Target, pyridoxamine 5'-phosphate oxidase (Terrabacteria group): MSWRDLEAGAPDLAREGWARFARTKVALLGTIRQDGSPRISPIEPYIIAGELVVGVMPSPKLDDLRRDPRCVLHSSVSDIDGSEGEFKVHARAMRTDDPALLNADGTWWAGREPDRVGVFSVEIDEAVLITWSTDQARMTTSRWSRAAGHREATRTYP
Starting binder, a 63-residue minibinder: MKTELEKEMEEFIKEGEEMIDERMEHIKKHSDSKDIDDFEYLYSLMYNDMEDDFYEKFGKDID

The predicted pose of the binder on its target:
């Protein structure tokens, strides 16, 4: 499912999730190495024409995605008190040749030679937002997937 | 006299650093954060990522 589908199906989750990616513009990308072990890399997510999009330079993580498109994008969590929470998408990164994505204004790859950047549309399988109130000791987990729709649960935490 | 391998390693670093600088320029321009320590941290992440890529490609560390 696209980012637009997430916005339509779970608008509050999409808004809160994007806010966490947008704070620093950098997320952590998880990919699968040839031997099956994990790789974590910094990546800049964009929303372009209703798609979640990343650009990848020639690199081992590009090779990973070419071999196996499964990935995770996780928010950069660096606040000292943990109150920001977390956002992640379990996804498949699908290489695209769409000129609207390759040439989108405001991306770092616009105007670059097409063979020097892999541009990927991120097909979301599940989106997860975890927030909590430190003064109320409560944790909320909000999930969206095509199969299950929007699901939300709040627990006392710890 | 530099070997072909040494030239390749230098080009990798040069291109990588140029790209990191451009990506950081975009982040600073478009980020909601104004904290200089956030940008120093993000620069470190990108540089360390390039160092890992270098090691995987060439079998040795930068410097």
């Amino acid at each position: 499912m696209s980012w637009r589908d997430l916005e339509a199906g779970a608008p509050d989750l999409a808004r809160e999730g994007w806010a966490r990616f947008a704070r620093t513009k950098v997320a952590l990308l998880g990919t699968i190495r040839q031997d099956g072990s994990p790789r974590i890399s910094p990546i800049e997510p964009y929303i372009i024409a209703g798609e979640l999009v990343v650009g990848v330079m020639p690199s081992p993580k590009l090779d990973d995605l070419r071999r196996d498109p499964r990935c995770v994008l996780h928010s950069s969590v660096s606040d000292i008190d943990g109150s920001e929470g977390e956002f992640k998408v379990h996804a498949r990164a699908m290489r695209t040749d769409d000129p609207a994505l390759l040439n989108a204004d405001g991306t770092w790859w616009a105007g670059r030679e097409p063979d020097r950047v892999g541009v990927f549309s991120v097909e979301i399988d599940e989106a997860v937002l975890i927030t909590w109130s430190t003064d109320q000791a409560r944790m909320t987990t909000s999930r969206w997937s095509r199969a299950a729709g929007h699901r939300e649960a709040t627990r006392t935490y710890p | 006299m530099k070997t072909e391998l040494e030239k390749e390693m230098e080009e990798f670093i040069k291109e990588g650093e140029e790209m990191i600088d451009e990506r950081m320029e975009h982040i600073k321009k478009h980020s909601d954060s104004k904290d200089i320590d956030d940008f120093e941290y993000l620069y470190s992440l990108m540089y360390n990522d390039m160092e890992d890529d270098f090691y995987e490609k060439f079998g040795k560390d930068i410097d």

The target is an enzyme, and the sequence shown may be one domain of it. The site mixes three kinds of surface. Basic side chains (Arg33, Arg39, Lys61, Arg112 and Arg116) offer positive charge; Val26, Pro42, Met57, Pro60 and Trp108 offer nonpolar or aromatic surface; and Glu44 supplies a negative charge. Exposed backbone at Arg23, Gly106 and Thr107 can form hydrogen bonds.

The starting binder met this site with two helices and the loop between them. On helix 1, Glu15 paired with the target's Arg116 and Glu22 with its Arg112, Met19 lay against Met57 and Trp108, the binder's Arg23 paired with Glu44, and His26 sat by Gly106, Thr107 and Trp108. On helix 2, Leu42 met Val26, Leu45 met Pro42, and Asp49, Asp53 and Glu56 faced Lys61 and Arg39.

The structures and the outcomes below were all computed; no binding was measured. Each trial was compared with the running best, which changed only when a variant came out ahead.

### Trial 1: M9Q/H30N

Predicted affinity held level, so the starting design remained the running best. Both edits were on helix 1. Residue 9 had no steady target contact as Met or as Gln. His30 had only grazed the target's Lys25 and Gly106; Asn30 formed a hydrogen bond to Lys25 through its own backbone. That bond did not depend on the new side chain's chemistry, which may be why it brought no visible gain.

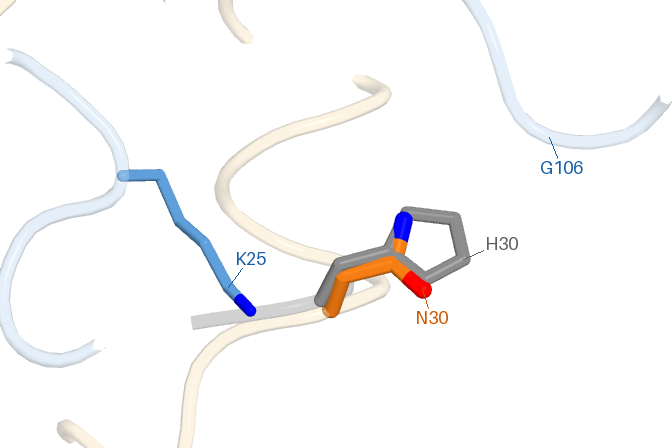
H30N in close-up, with the old side chain gray, the new one orange and the target's Lys25 and Gly106 blue. Only one of the repeated predictions is pictured each time, with dashes for its possible hydrogen bonds; the discussion ignores those that don't recur across predictions.

### Trial 2: I27V/K57E

This pair came out ahead in the prediction and became the running best. On helix 1, Ile27 had rested on the target's Glu44, while the smaller Val27 rested on Val26, a nonpolar partner that plausibly suits it better. On helix 2, Lys57 had no steady target contact, and Glu57 placed a negative charge near the binder's own Asp63. Binder residues Arg23 and Ser31 also gained hydrogen bonds to the backbone of Pro42 and Thr24. The two edits were not separated, so neither earns the credit.

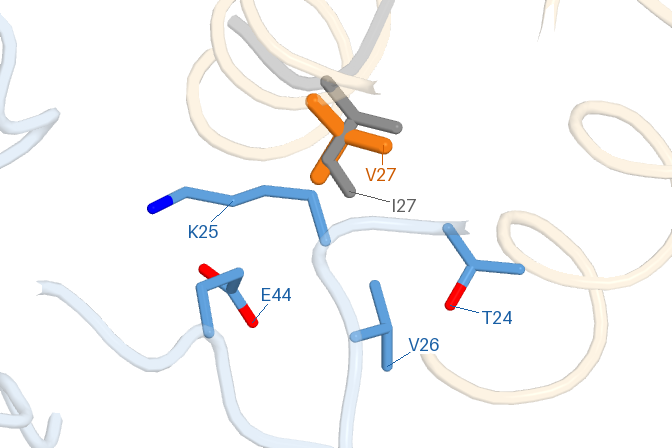
I27V in close-up, with the target's Thr24, Lys25, Val26 and Glu44.

### Trial 3: H26Q/H30N

Computed binding went down, and the running best stayed. Gln26 still lay against the target's Thr107 and Trp108, as His26 had, and Asn30 only grazed Gly106. The visible losses were in the neighboring loop: Ser31 gave up its contacts with Thr24, and Asp32 its backbone pairing with Ala22. Losing an aromatic ring beside Trp108 may also have mattered, but the trial cannot divide the blame between the edits.

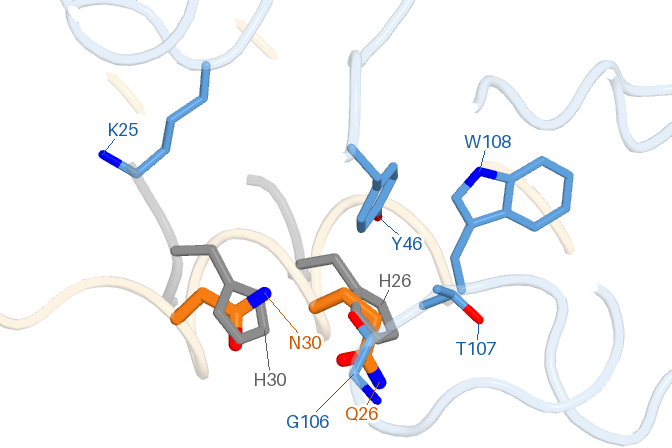
H26Q/H30N in close-up, with the target's Lys25, Tyr46, Gly106, Thr107 and Trp108.

### Trial 4: L42M/D53F

The variant came out behind, and the running best was kept. Both positions are on helix 2. Leu42 had covered the target's Thr24 and Val26; Asp53 had touched Pro60 and paired with Lys61. The model gave no reliable placement for the variant, so its new contacts cannot be described. Phe53 carries no charge to offer Lys61, a likely part of the cost, though L42M may have contributed.

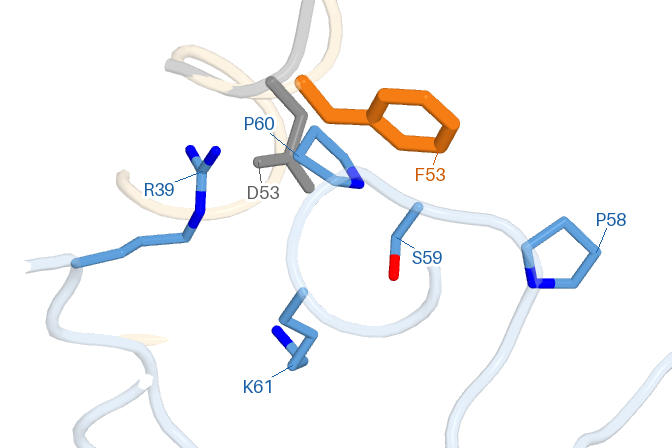
D53F in close-up, with the target's Arg39, Pro58, Ser59, Pro60 and Lys61.

### Trial 5: D32G/L42V/M46F

Predicted affinity rose, and this triple edit became the running best. In the loop, Gly32 kept the backbone pairing with the target's Ala22 and added one with its Arg23. On helix 2, Val42 still met Val26 but no longer Thr24. Met46 had touched only Glu44, whereas Phe46 reached Val26, Pro42 and Glu44. Some helix 1 contacts were lost, including the binder's Arg23 against Trp108. The broader nonpolar contact of Phe46 is a reasonable explanation, but the three edits came together.

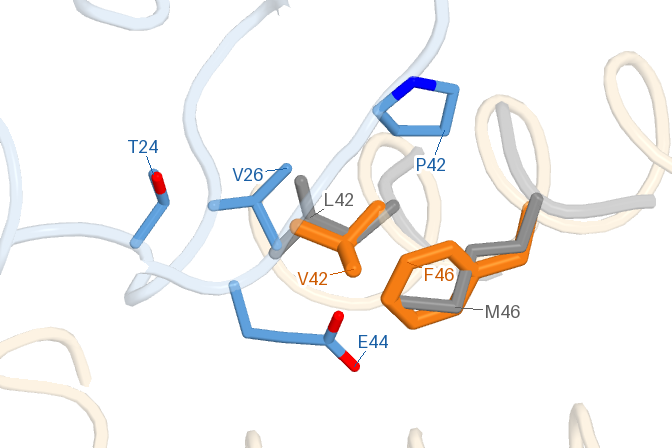
M46F/L42V in close-up, with the target's Thr24, Val26, Pro42 and Glu44.

### Trial 6: R23I/Y41Q/E56Y

Computed binding went down sharply, and the edits were dropped. The binder's Arg23, on helix 1, had paired with the target's Glu44. On helix 2, Tyr41 had lain against Ser76 and Ser78, and Glu56 had paired with Arg33 and Arg39 while touching Pro60. No dependable pose emerged for the variant. Two charged side chains had been replaced by uncharged ones, which probably hurt, but the share of each edit is unknown.

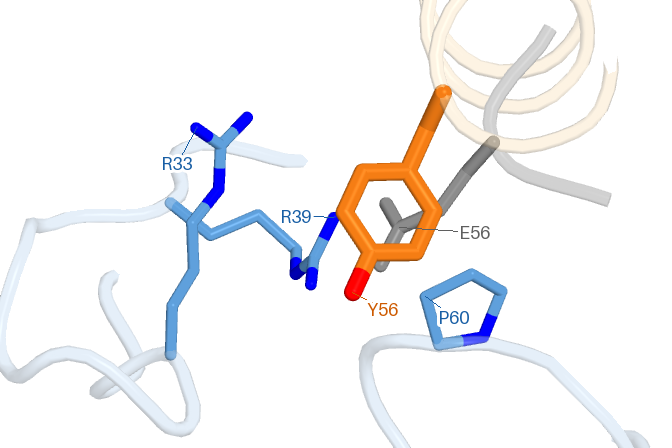
E56Y in close-up, with the target's Arg33, Arg39 and Pro60.

### Trial 7: R23K/D53G

This variant fell far behind in the prediction, leaving the running best in place. Lys23 kept the positive charge that had faced the target's Glu44, while Gly53 removed the side chain that had touched Pro60. The model could not place the variant with confidence. Glycine also tends to loosen a helix, one possible reason for the fall; whether lysine was tolerated at position 23 remains open.

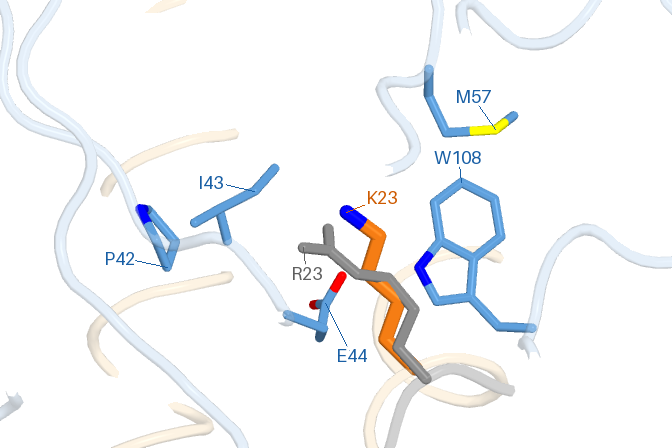
R23K in close-up, with the target's Pro42, Ile43, Glu44, Met57 and Trp108.

### Trial 8: E56D

Predicted affinity fell, and Glu56 was retained. This was a single edit, so the result belongs to it. Glu56 had paired with both Arg33 and Arg39 of the target; Asp56 kept Arg39 and the contact with Pro60 but lost Arg33. The charge was the same and the side chain shorter, so reach appears to matter here.

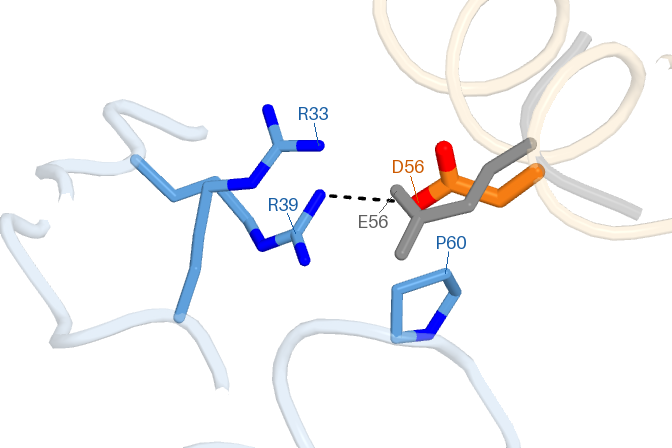
E56D in close-up, with the target's Arg33, Arg39 and Pro60.

### Trial 9: S31Q

The variant came out behind, and Ser31 stayed. In the loop, the side chain of Ser31 had bonded to the backbone of the target's Arg23; that of Gln31 bonded to the backbone of Thr24 instead. Elsewhere, Asp53 regained its pairing with Lys61, but Gly32 lost its backbone bond to the target's Arg23 and Glu56 lost Arg33. The longer side chain may have disturbed a close-fitting loop.

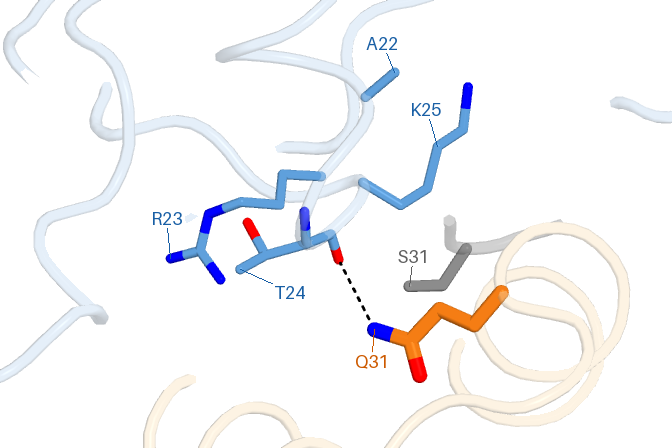
S31Q in close-up, with the target's Ala22, Arg23, Thr24 and Lys25.

### Trial 10: E15I/S33N

Computed binding dropped steeply, and neither edit was carried forward. Residue 15, on helix 1, had no steady target contact before or after the change. In the loop, Ser33 had shared a backbone-to-backbone hydrogen bond with the target's Arg23, and Asn33 lost it; Gly32 also lost its bond to Ala22. The broken loop pairing is the likelier cause, although E15I was not tested apart from it.

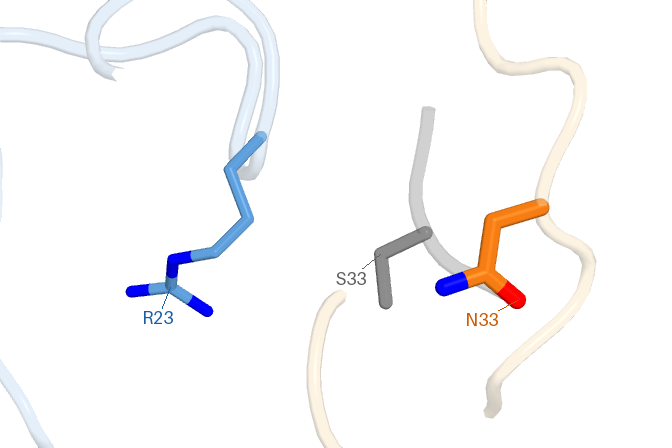
S33N in close-up, with the target's Arg23.

### Trial 11: E22D/R23V/Y41R

This combination ended far behind, and the running best stood. On helix 1, Glu22 had paired with the target's Arg112, and the binder's Arg23 with Glu44. On helix 2, Tyr41 had rested on Ser76 and Ser78. The variant had no trustworthy pose. Val23 cannot pair with Glu44, a probable part of the loss, but the effects of the three edits cannot be separated.

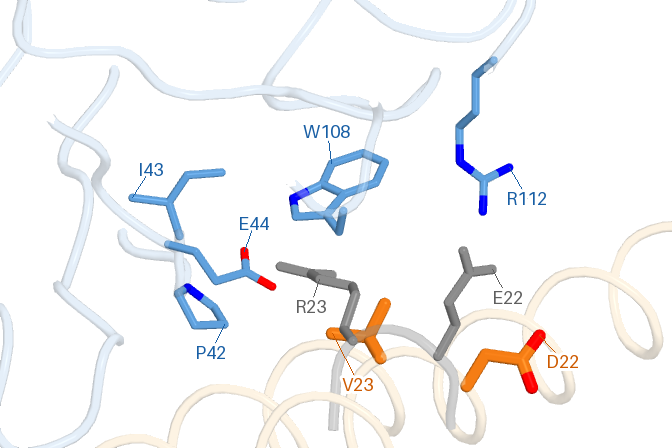
R23V/E22D laid onto the earlier design's pose, with the target's Pro42, Ile43, Glu44, Trp108 and Arg112.

### Trial 12: M19Y/H26R/E56R

Predicted affinity fell a long way, so the edits were not kept. On helix 1, Met19 had covered Met57, Trp108 and Arg112 of the target, and His26 had met Thr107, Trp108 and the backbone of Gly106. On helix 2, Glu56 had paired with Arg33 and Arg39. Again the model found no reliable pose. Arg56 would bring positive charge toward two arginines, a plausible source of repulsion, though not necessarily the only fault.

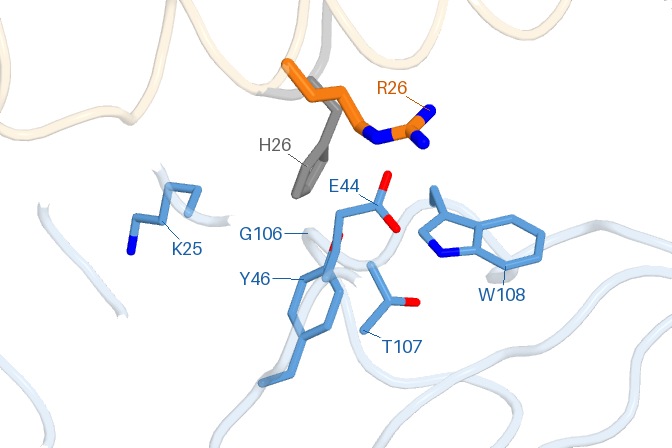
H26R in close-up, with the target's Lys25, Glu44, Tyr46, Gly106, Thr107 and Trp108.

### Trial 13: E15Q

Computed binding was effectively unchanged, and the running best kept Glu15. The starting design had paired this residue with the target's Arg116, but the running best no longer showed that contact. Gln15 made no steady contact either, so removing the charge probably cost nothing that was in use.

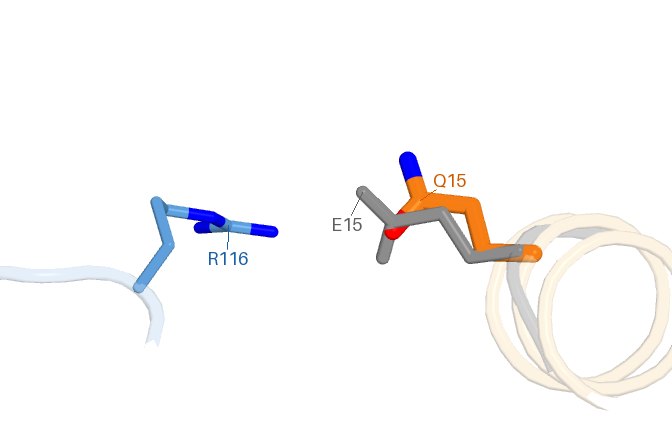
E15Q in close-up, with the target's Arg116.

### Trial 14: H30Q

Predicted affinity rose by a large margin, and this single edit became part of the running best. His30, near the end of helix 1, had only grazed Gly106. The side chain of Gln30 formed hydrogen bonds to Lys25 and to the backbone of Gly106, and also lay against Lys25. Nearby, the binder's Arg23 regained Trp108 and Leu45 gained Val26. A polar side chain long enough to engage both partners seems to suit this spot.

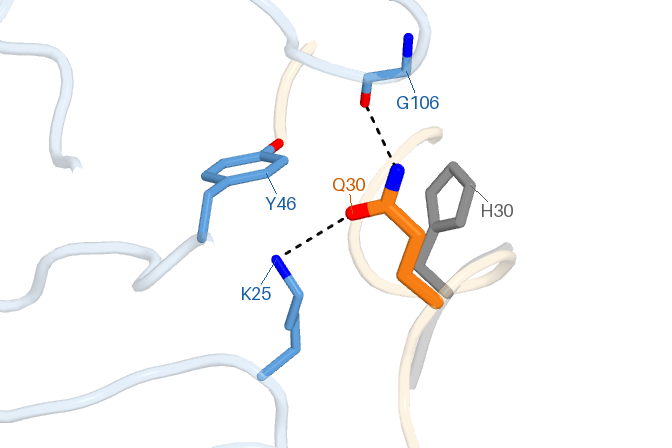
H30Q in close-up, with the target's Lys25, Tyr46 and Gly106.

### Trial 15: G16N

The prediction showed no real difference, so Gly16 was kept. This helix 1 residue had no steady target contact, and Asn16 made only a marginal one with Met57. So slight a touch would be expected to change little.

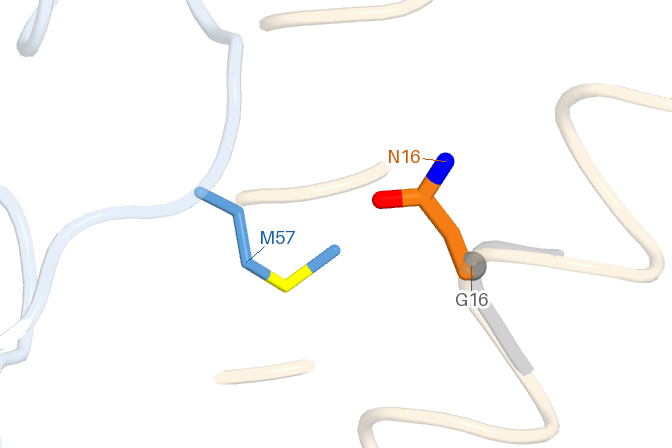
G16N in close-up, with the target's Met57.

### Trial 16: K34R

The variant came out far behind, and Lys34 stayed. This loop residue touched no part of the target in either form, and its positive charge was preserved. Yet contacts nearby disappeared: Gln30 with Lys25, Ser31 with the backbone of the target's Arg23, and Gly32 with Ala22. The effect looks indirect, and the contacts do not show why so mild an edit would cause it.

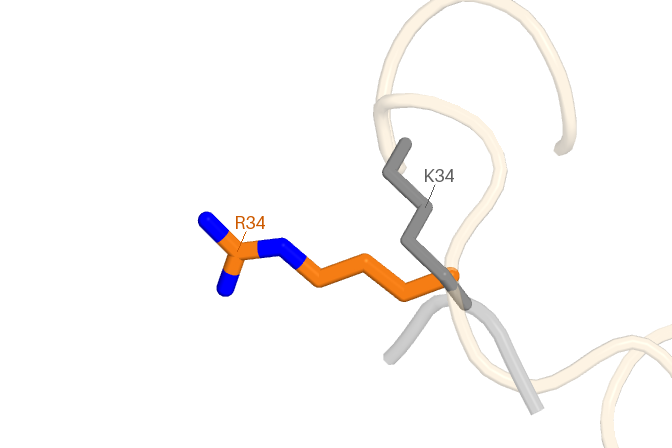
K34R in close-up, with no target residue near enough to be drawn.

### Trial 17: H26N/Y41S/E56N

Computed binding went down greatly, and the running best was unchanged. His26 had lain against the target's Thr107 and Trp108, Tyr41 against Ser76, and Glu56 had paired with Arg39 beside Pro60. The variant's pose was too uncertain to read. Asn56 lacks the charge that had faced Arg39, and two aromatic side chains were gone as well; any of these losses could have contributed.

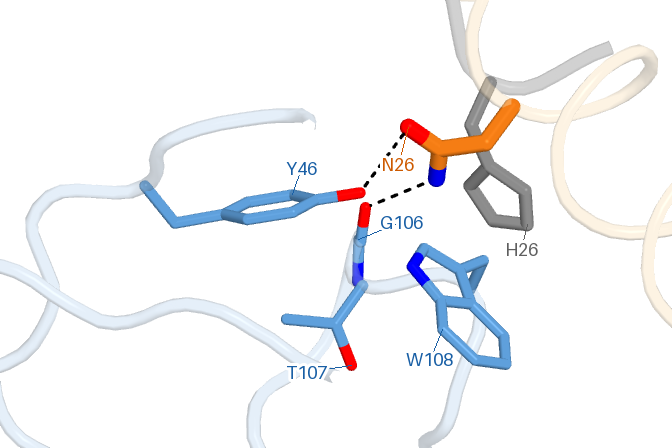
H26N in close-up, with the target's Tyr46, Gly106, Thr107 and Trp108.

### Trial 18: K34R/V42I

Predicted affinity again fell heavily, and the edits were set aside. Ile42 still rested on the target's Val26, as Val42 had. Gln30 lost its bonds to Lys25 and Gly106, and Ser31 its bond to the target's Arg23. K34R alone had already brought a large fall, so it may account for this one; V42I remains unjudged.

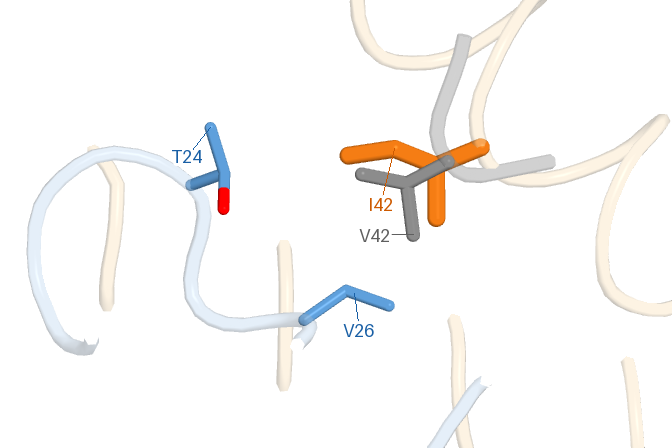
V42I in close-up, with the target's Thr24 and Val26.

### The final design and what the target wants

The overall best was the running best from trial 14, which carries I27V, D32G, H30Q, L42V, M46F and K57E. It was predicted to bind far better than the starting design.

Final design: MKTELEKEMEEFIKEGEEMIDERMEHVKKQSGSKDIDDFEYVYSLFYNDMEDDFYEEFGKDID

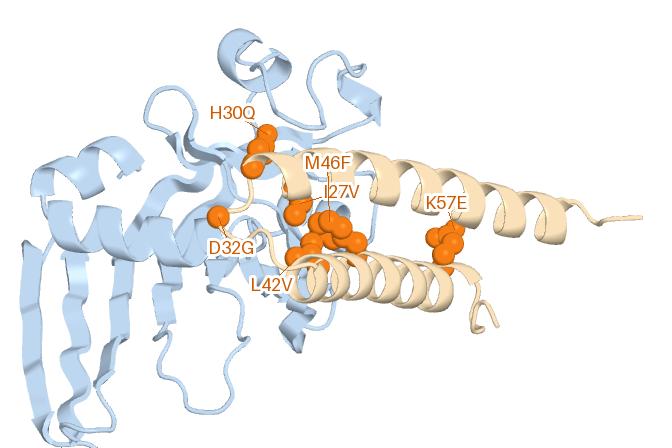
The whole final complex, with the target pale blue, the binder pale orange and the side chains that differ from the start shown as orange spheres.

The clearest lessons come from single edits. At position 30, the predictions favor glutamine, whose side chain reaches Lys25 and the backbone of Gly106. At 56 they favor glutamate over the shorter aspartate, facing the target's arginines. In the loop, they favor keeping Ser31 and Lys34, even though Lys34 touches nothing on the target.

Other preferences are less certain because edits came together. Phe46, over Val26, Pro42 and Glu44, belonged to a favored set, as did Gly32 and Val42. Every set that replaced the binder's Arg23, which faces Glu44, lost heavily, and so did every set that replaced Tyr41. Both sets that changed Asp53, near Pro60 and Lys61, also fell, so an acid is the safer choice there. His26 beside Trp108 and Ser33 in the loop are likewise best left alone.

A binder for this site should therefore present acids to the basic patch, nonpolar side chains to Val26 and Pro42, a positive charge to Glu44, and a compact loop along the backbone of residues 22 to 24. It should avoid positive or uncharged side chains at 56 and bulkier side chains at 31. Positions 15 and 16 offer little: E15Q and G16N left the prediction about where it was.